Editing a minibinder against a PemK-like plasmid maintenance toxin

The target was a PemK-like plasmid maintenance toxin: MLPAEIKVGHVFRYSYLWHWQHREGREEGDKDRPCLVLALVAMQEDGSPVVRVLPITHSPPSDPDDAIEIPAAVKLRLRLDGERSWIVLTESNRFAWPGPDIRPLETESGYYGPLPPSLFAAVKRRFIAIATGQAHTSTSRTA

The starting minibinder was: SEARAADDRRMARVYLAFDVLLLKYDVKVENGRLIADDWGGISPRDLRRLRRDLREIAPYRRRRQ

Every structure here, and every call on whether an edit helped, hurt or preserved binding, was computed rather than measured.

The first candidate was Y15H/L16P/E30F. In the binder's first helix, Y15 lay against target R94 and L16 against target F127, A131 and H136, while E30, on a strand, grazed target M43. The prediction classed it as strongly affinity-reducing. No reliable bound arrangement emerged. Proline probably disrupted the helix, though the other edits may have contributed.

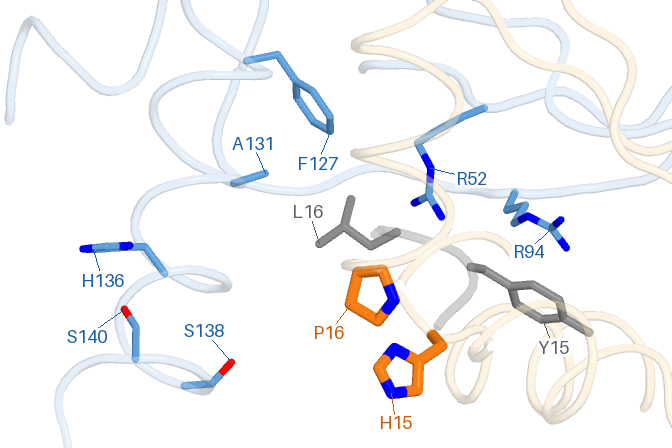
L16P and Y15H near target R52, R94, F127, A131 and H136, with old side chains gray, new ones orange and target residues blue. Here and below, any dashes link polar atoms that lie close in one sampled model; some don't hold up in repeat predictions, and the text doesn't count them.

F18D/P59L/R63L changed binder F18, which brushed target V41, and two second-helix residues without lasting target contacts. Against the working design, still the starting sequence, its predicted binding was judged worse. The new residues made no stable contacts, and the binder shifted, its L23 trading target A39 for K124. An aspartate near hydrophobic target V41 may have been unfavorable.

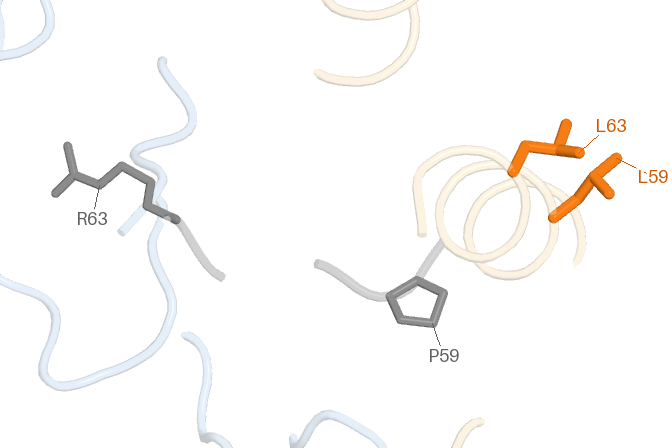
R63L and P59L, with the old binder laid onto the new pose and no target residue close enough to draw.

Next came L22W/R61E. Binder L22 had rested on target V41, and R61 had skimmed target Q44. Under these edits, modelled binding was worse. The tryptophan reached target V41 and A42, E61 lightly touched target E45, and binder Q65 hydrogen-bonded to that glutamate. However, the binder moved and its L23 left target A39. Extra bulk or neighboring negative charges could explain the loss.

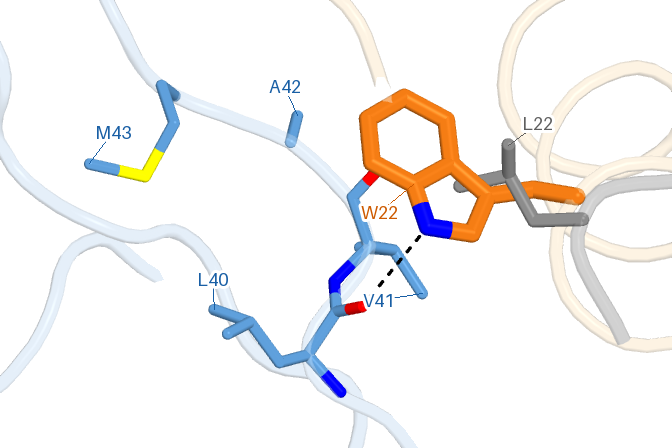
L22W beside target L40, V41, A42 and M43.

D19P/Y60I replaced binder D19, which touched target V41 and formed salt bridges with target R52 and R94, along with the noncontacting Y60. The computed verdict was a large loss. The binder could not be placed with confidence, plausibly because proline, lacking a backbone amide hydrogen, broke the helix's hydrogen bonding at the interface.

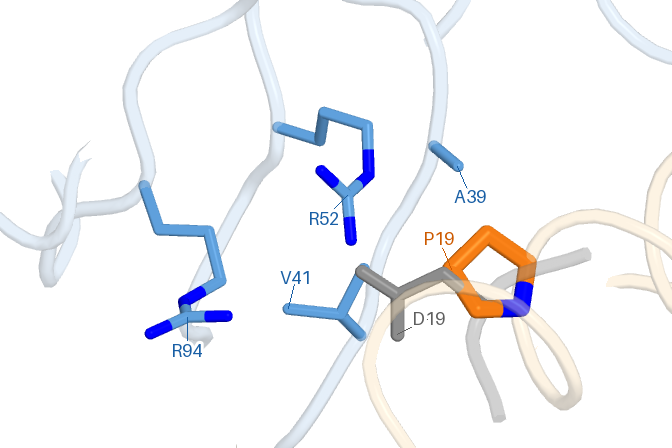
D19P among target A39, V41, R52 and R94.

In K24R/R62N/R64S, only binder K24 had been touching the target, faintly, at I128. The candidate was classed as affinity-neutral in the prediction and was not kept. R24 hydrogen-bonded to target T132, while N62 and S64 stayed unengaged. The new bond may have offered little over bonding to water.

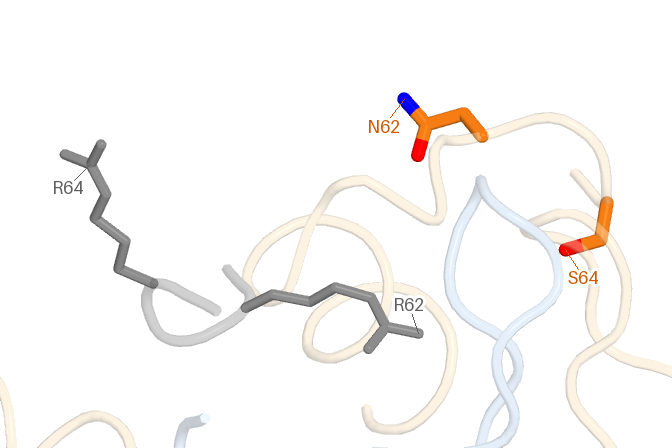
R62N and R64S, with the old binder superimposed on the new pose and no target residue within drawing range.

L22K/L23Q/Q65S altered the binder's free terminal residue and two leucines: L22 on target V41, and L23 among target L38, A39, F127 and I128. Compared with the working design, its predicted binding was far worse. No convincing complex formed. Polar side chains are costly to bury, so lysine and glutamine probably suited this hydrophobic surface poorly.

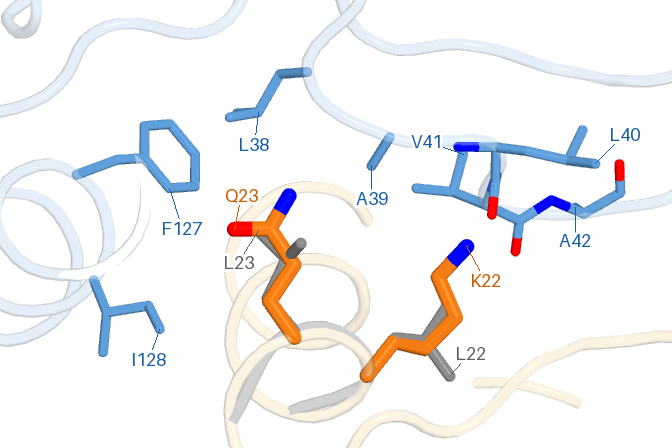
L23Q and L22K laid onto the earlier design's pose, near target L38, A39, V41, F127 and I128.

L23I/P59Q/R63V changed the same binder L23 in its hydrophobic patch, plus two residues without steady contacts. With these edits, binding was predicted to be better, and this became the working design. I23 retained the leucine's partners and added target K124, while a shift brought binder V20 onto target F127 and I128. Q59 and V63 remained out of contact, so a better fit from the branched isoleucine seems likely, although it was not tested alone.

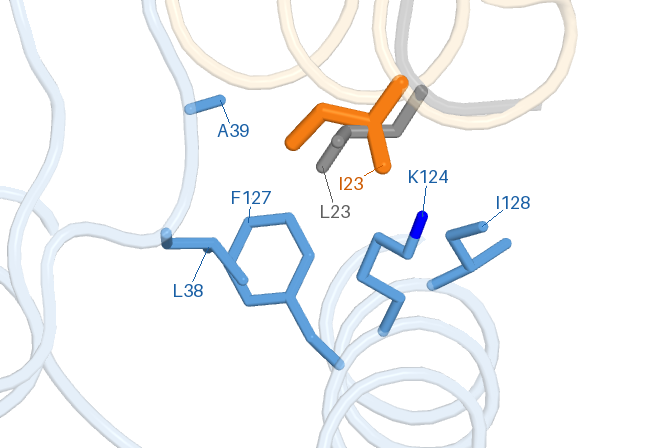
L23I among target L38, A39, K124, F127 and I128.

V20L/L22M/K24R followed. Binder V20 now sat on target F127 and I128, L22 met target V41, and K24 grazed target I128. The modelled verdict was a large loss, with no dependable placement of the binder. Since K24R had appeared in a neutral candidate, suspicion falls more on the other edits, perhaps a leucine too large for position 20.

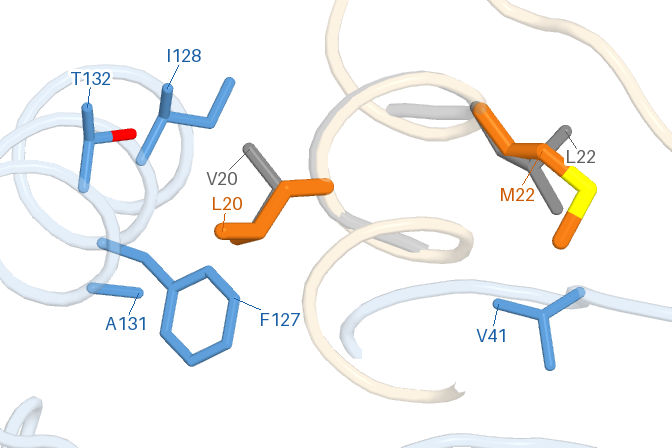
V20L and L22M near target V41, F127 and I128.

Y15W/D19T replaced the binder tyrosine against target R94 and the aspartate bridging target R52 and R94. Its computed classification was affinity-neutral, leaving the working design unchanged. In a shifted pose, W15 covered target V41, V50 and R94, while T19 hydrogen-bonded to target R52 and touched F127. The salt bridges were apparently replaceable, perhaps because new packing compensated.

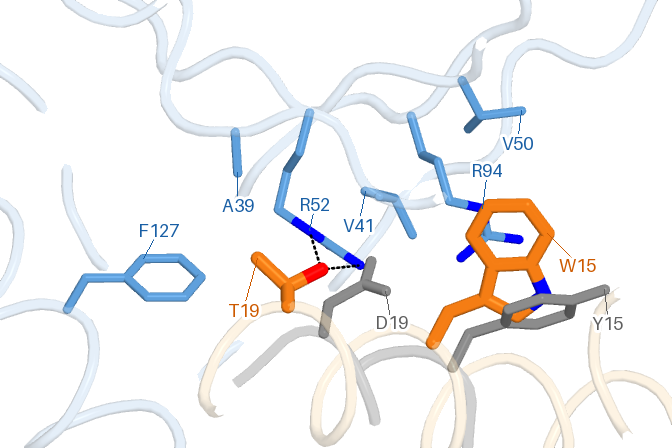
D19T and Y15W with target V41, V50, R52, R94 and F127.

Y15P/V29E again changed the binder's contact with target R94, together with strand residue V29, which lay on target A42 and bonded to the backbone of target M43. Relative to the working design, binding was expected to be worse. P15 lost contact, and E29 made backbone hydrogen bonds with target V41 and M43 without the valine's packing. The binder shifted, pulling its V20 and I23 off target F127. Helix distortion and lost hydrophobic contact were both plausible causes.

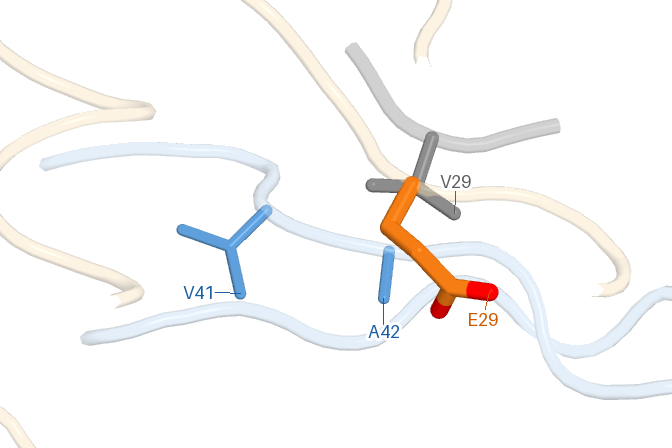
V29E beside target V41 and A42.

L16W/D19T/L22Y edited binder L16, on target F127, A131 and H136, the salt-bridging D19, and L22, on target V41. Under this combination, predicted binding was far worse. There was no trustworthy pose to inspect. D19T had been tolerated alongside Y15W, which suggests crowding by one or both new aromatic rings.

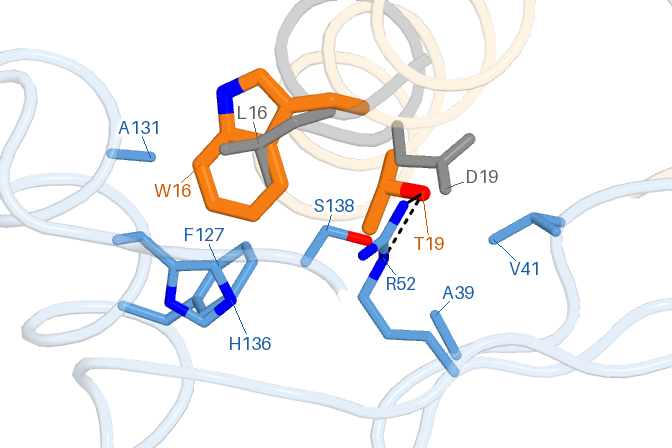
L16W and D19T near target V41, R52, F127, A131 and H136.

D19E/V20R/R61Q lengthened the binder's bridging aspartate, replaced its valine on target F127 and I128, and removed an arginine then hydrogen-bonded to target Q44. The predicted verdict was a loss. E19 preserved the salt bridges, R20 reached target A131 and T132 instead of the valine's partners, and Q61 disengaged. A hydrogen bond from R20 to target T132 apparently could not repay the lost contacts.

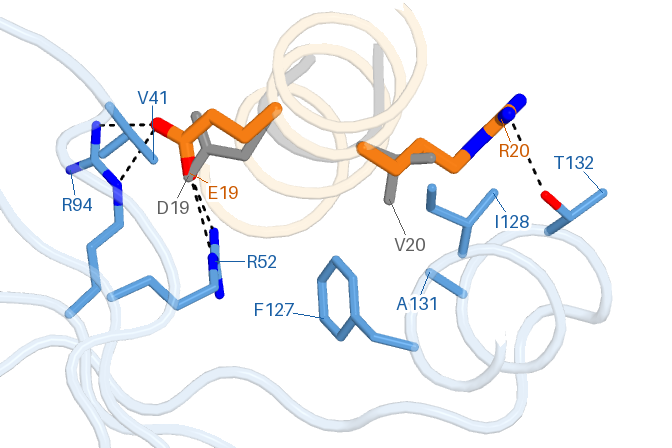
D19E and V20R with target R52, R94, F127, I128, A131 and T132.

Y15M/D19V revisited binder Y15, against target R94, and D19, against target V41 and paired with R52 and R94. It was classed as strongly affinity-enhancing in the prediction and became the working design. M15 still lay along target R94, while V19 gave up the salt bridges and met target F127. Binder F18 and V29 settled onto target V41, and V29 gained a backbone bond to target A42, although binder L22 and I23 left target V41 and A39, respectively. A small nonpolar residue may have suited this partly hydrophobic site better than a charge that must shed water, but the two edits share the credit.

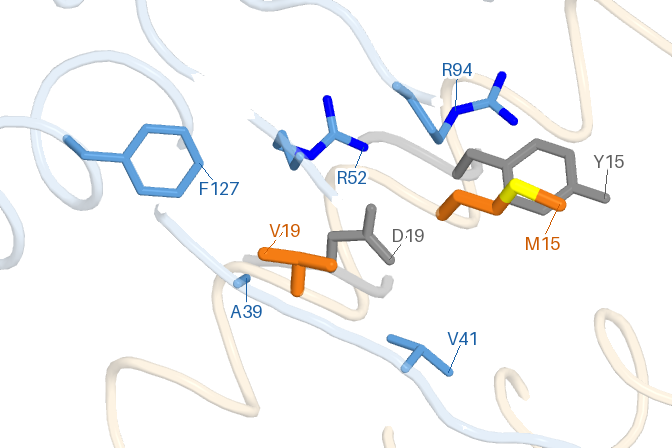
D19V and Y15M among target A39, V41, R52, R94 and F127.

A58L/R61M/Q65Y involved the binder's C-terminal end, where A58 brushed target M43, R61 leaned on it, and Q65 hydrogen-bonded to target Q44. Against the new working design, its modelled binding was judged worse. L58 and M61 both contacted target M43, with L58 also reaching Q44, but Y65 only skimmed target A96 and T142. Binder N31 and G32 lost their backbone bonds to target A42, suggesting that the added bulk displaced their loop.

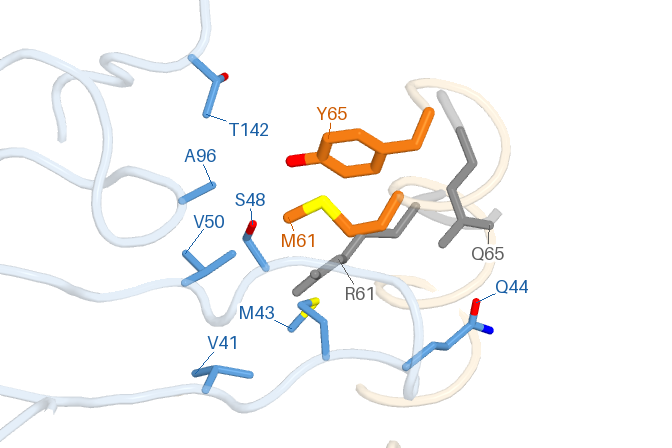
R61M and Q65Y with target M43, Q44, A96 and T142.

N31G/R61M/V63R came next. Binder N31 had touched target E45 and bonded to the backbones of target A42 and E45, R61 lay on target M43, and V63 had no regular partner. Under these edits, computed binding was better, and all three were carried forward. G31 kept the backbone bond to target A42, M61 stayed on target M43, R63 remained free, and binder L16 regained target A131. Glycine may have eased the loop's turn, and methionine may have matched its nonpolar neighbor better, but neither effect was isolated.

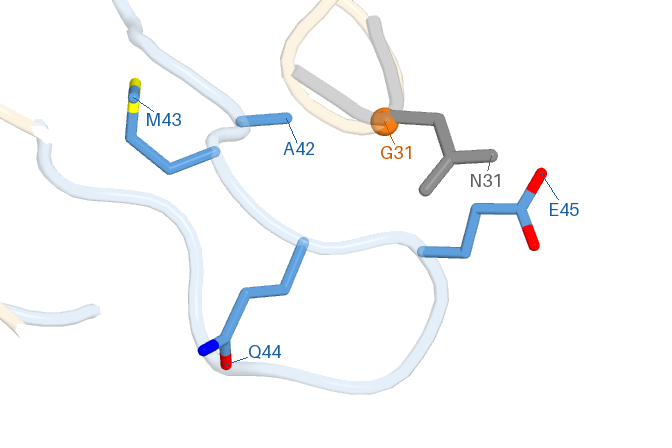
N31G beside target A42, M43, Q44 and E45.

K24R/V29P/L54E changed binder K24, just touching target I128; V29, resting on target V41 and backbone-bonded to A42; and L54, on target M43. The verdict was a predicted loss. R24 contacted target I128 and P29 met target L40 and V41, but binder positions 29 and 31 lost their backbone bonds to target A42, and E54 left target M43. Proline probably spoiled the strand pairing, while glutamate was a poor partner for methionine.

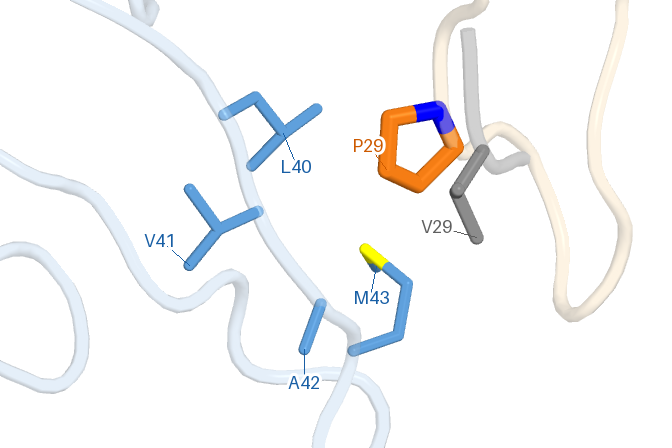
V29P alongside target L40, V41, A42 and M43.

R9A/M15R/G31N replaced the binder's noncontacting R9, its M15 on target R94, and the glycine bonded to target A42. The prediction classed it as strongly affinity-reducing. A9 made no contact, R15 put a positive charge against target R94, and N31 lost the backbone bond and merely grazed target Q44. Binder V20 also left target F127. Charge repulsion was a likely cause, possibly compounded by the loop change.

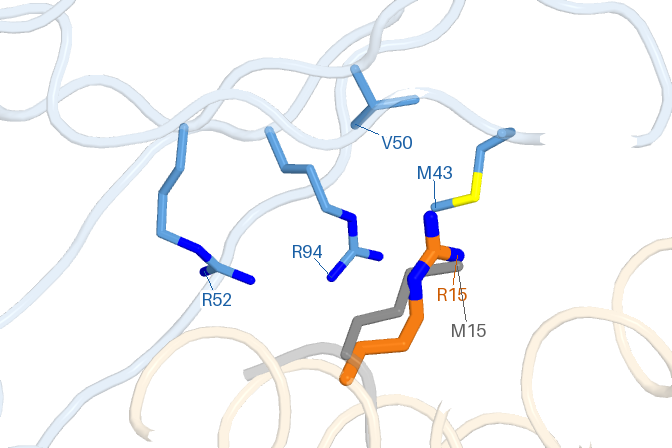
M15R near target M43, V50, R52 and R94.

L54F/I57S/M61F altered the second-helix binder residues gathered around target M43. Set against the working design, its predicted binding was far worse. F54 and S57 had no lasting contacts, and F61 moved to target A42 and V50. The first helix's contacts changed too, with binder V20 leaving target F127 and I23 leaving target L38. Rigid rings and a small polar serine probably could not reproduce the aliphatic cradle around the target methionine.

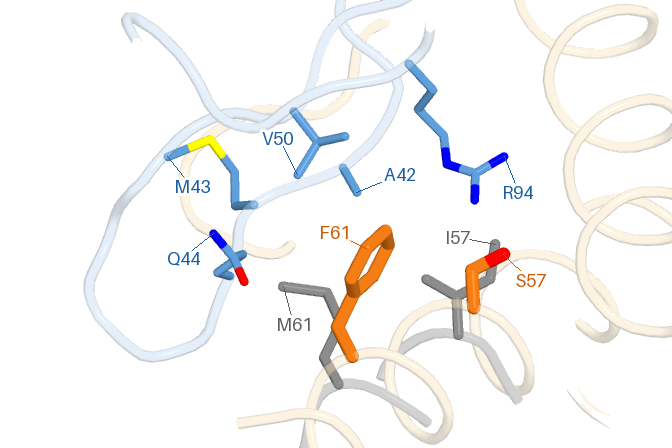
M61F and I57S with target A42, M43, Q44, V50 and R94.

The best design overall was therefore the one produced by N31G/R61M/V63R, predicted to bind far better than the start and with a confidently modelled interface. With position 63 back to arginine, it carried Y15M/D19V/L23I/N31G/P59Q/R61M: SEARAADDRRMARVMLAFVVLLIKYDVKVEGGRLIADDWGGISPRDLRRLRRDLREIAQYMRRRQ

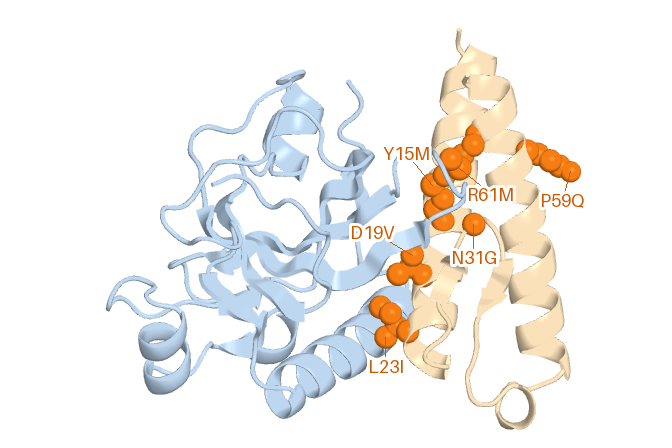
The whole final complex, with the target pale blue, the binder pale orange and side chains that differ from the start as orange spheres.

For this target, the predictions favor a largely hydrophobic first helix with closely fitted side chains. Binder L16, V19, V20 and I23 gathered around target F127, with F18 on target V41 and an uncharged M15 along target R94. Salt bridges to the target's arginines were dispensable. The predictions also favor backbone pairing with target A42 and M43 through binder V29, G31 and G32, and aliphatic or methionine side chains at binder positions 54, 57 and 61 around target M43. Binder R33 added a salt bridge to target E45, though its value went untested.

Because edits came in groups, the warnings are inferences. The predictions argue against proline in the contacting helix or strand, a positive charge at binder position 15, polar replacements at 20, 23, 54 or 57, and bulkier residues at 16, 20 or 22 or around target M43.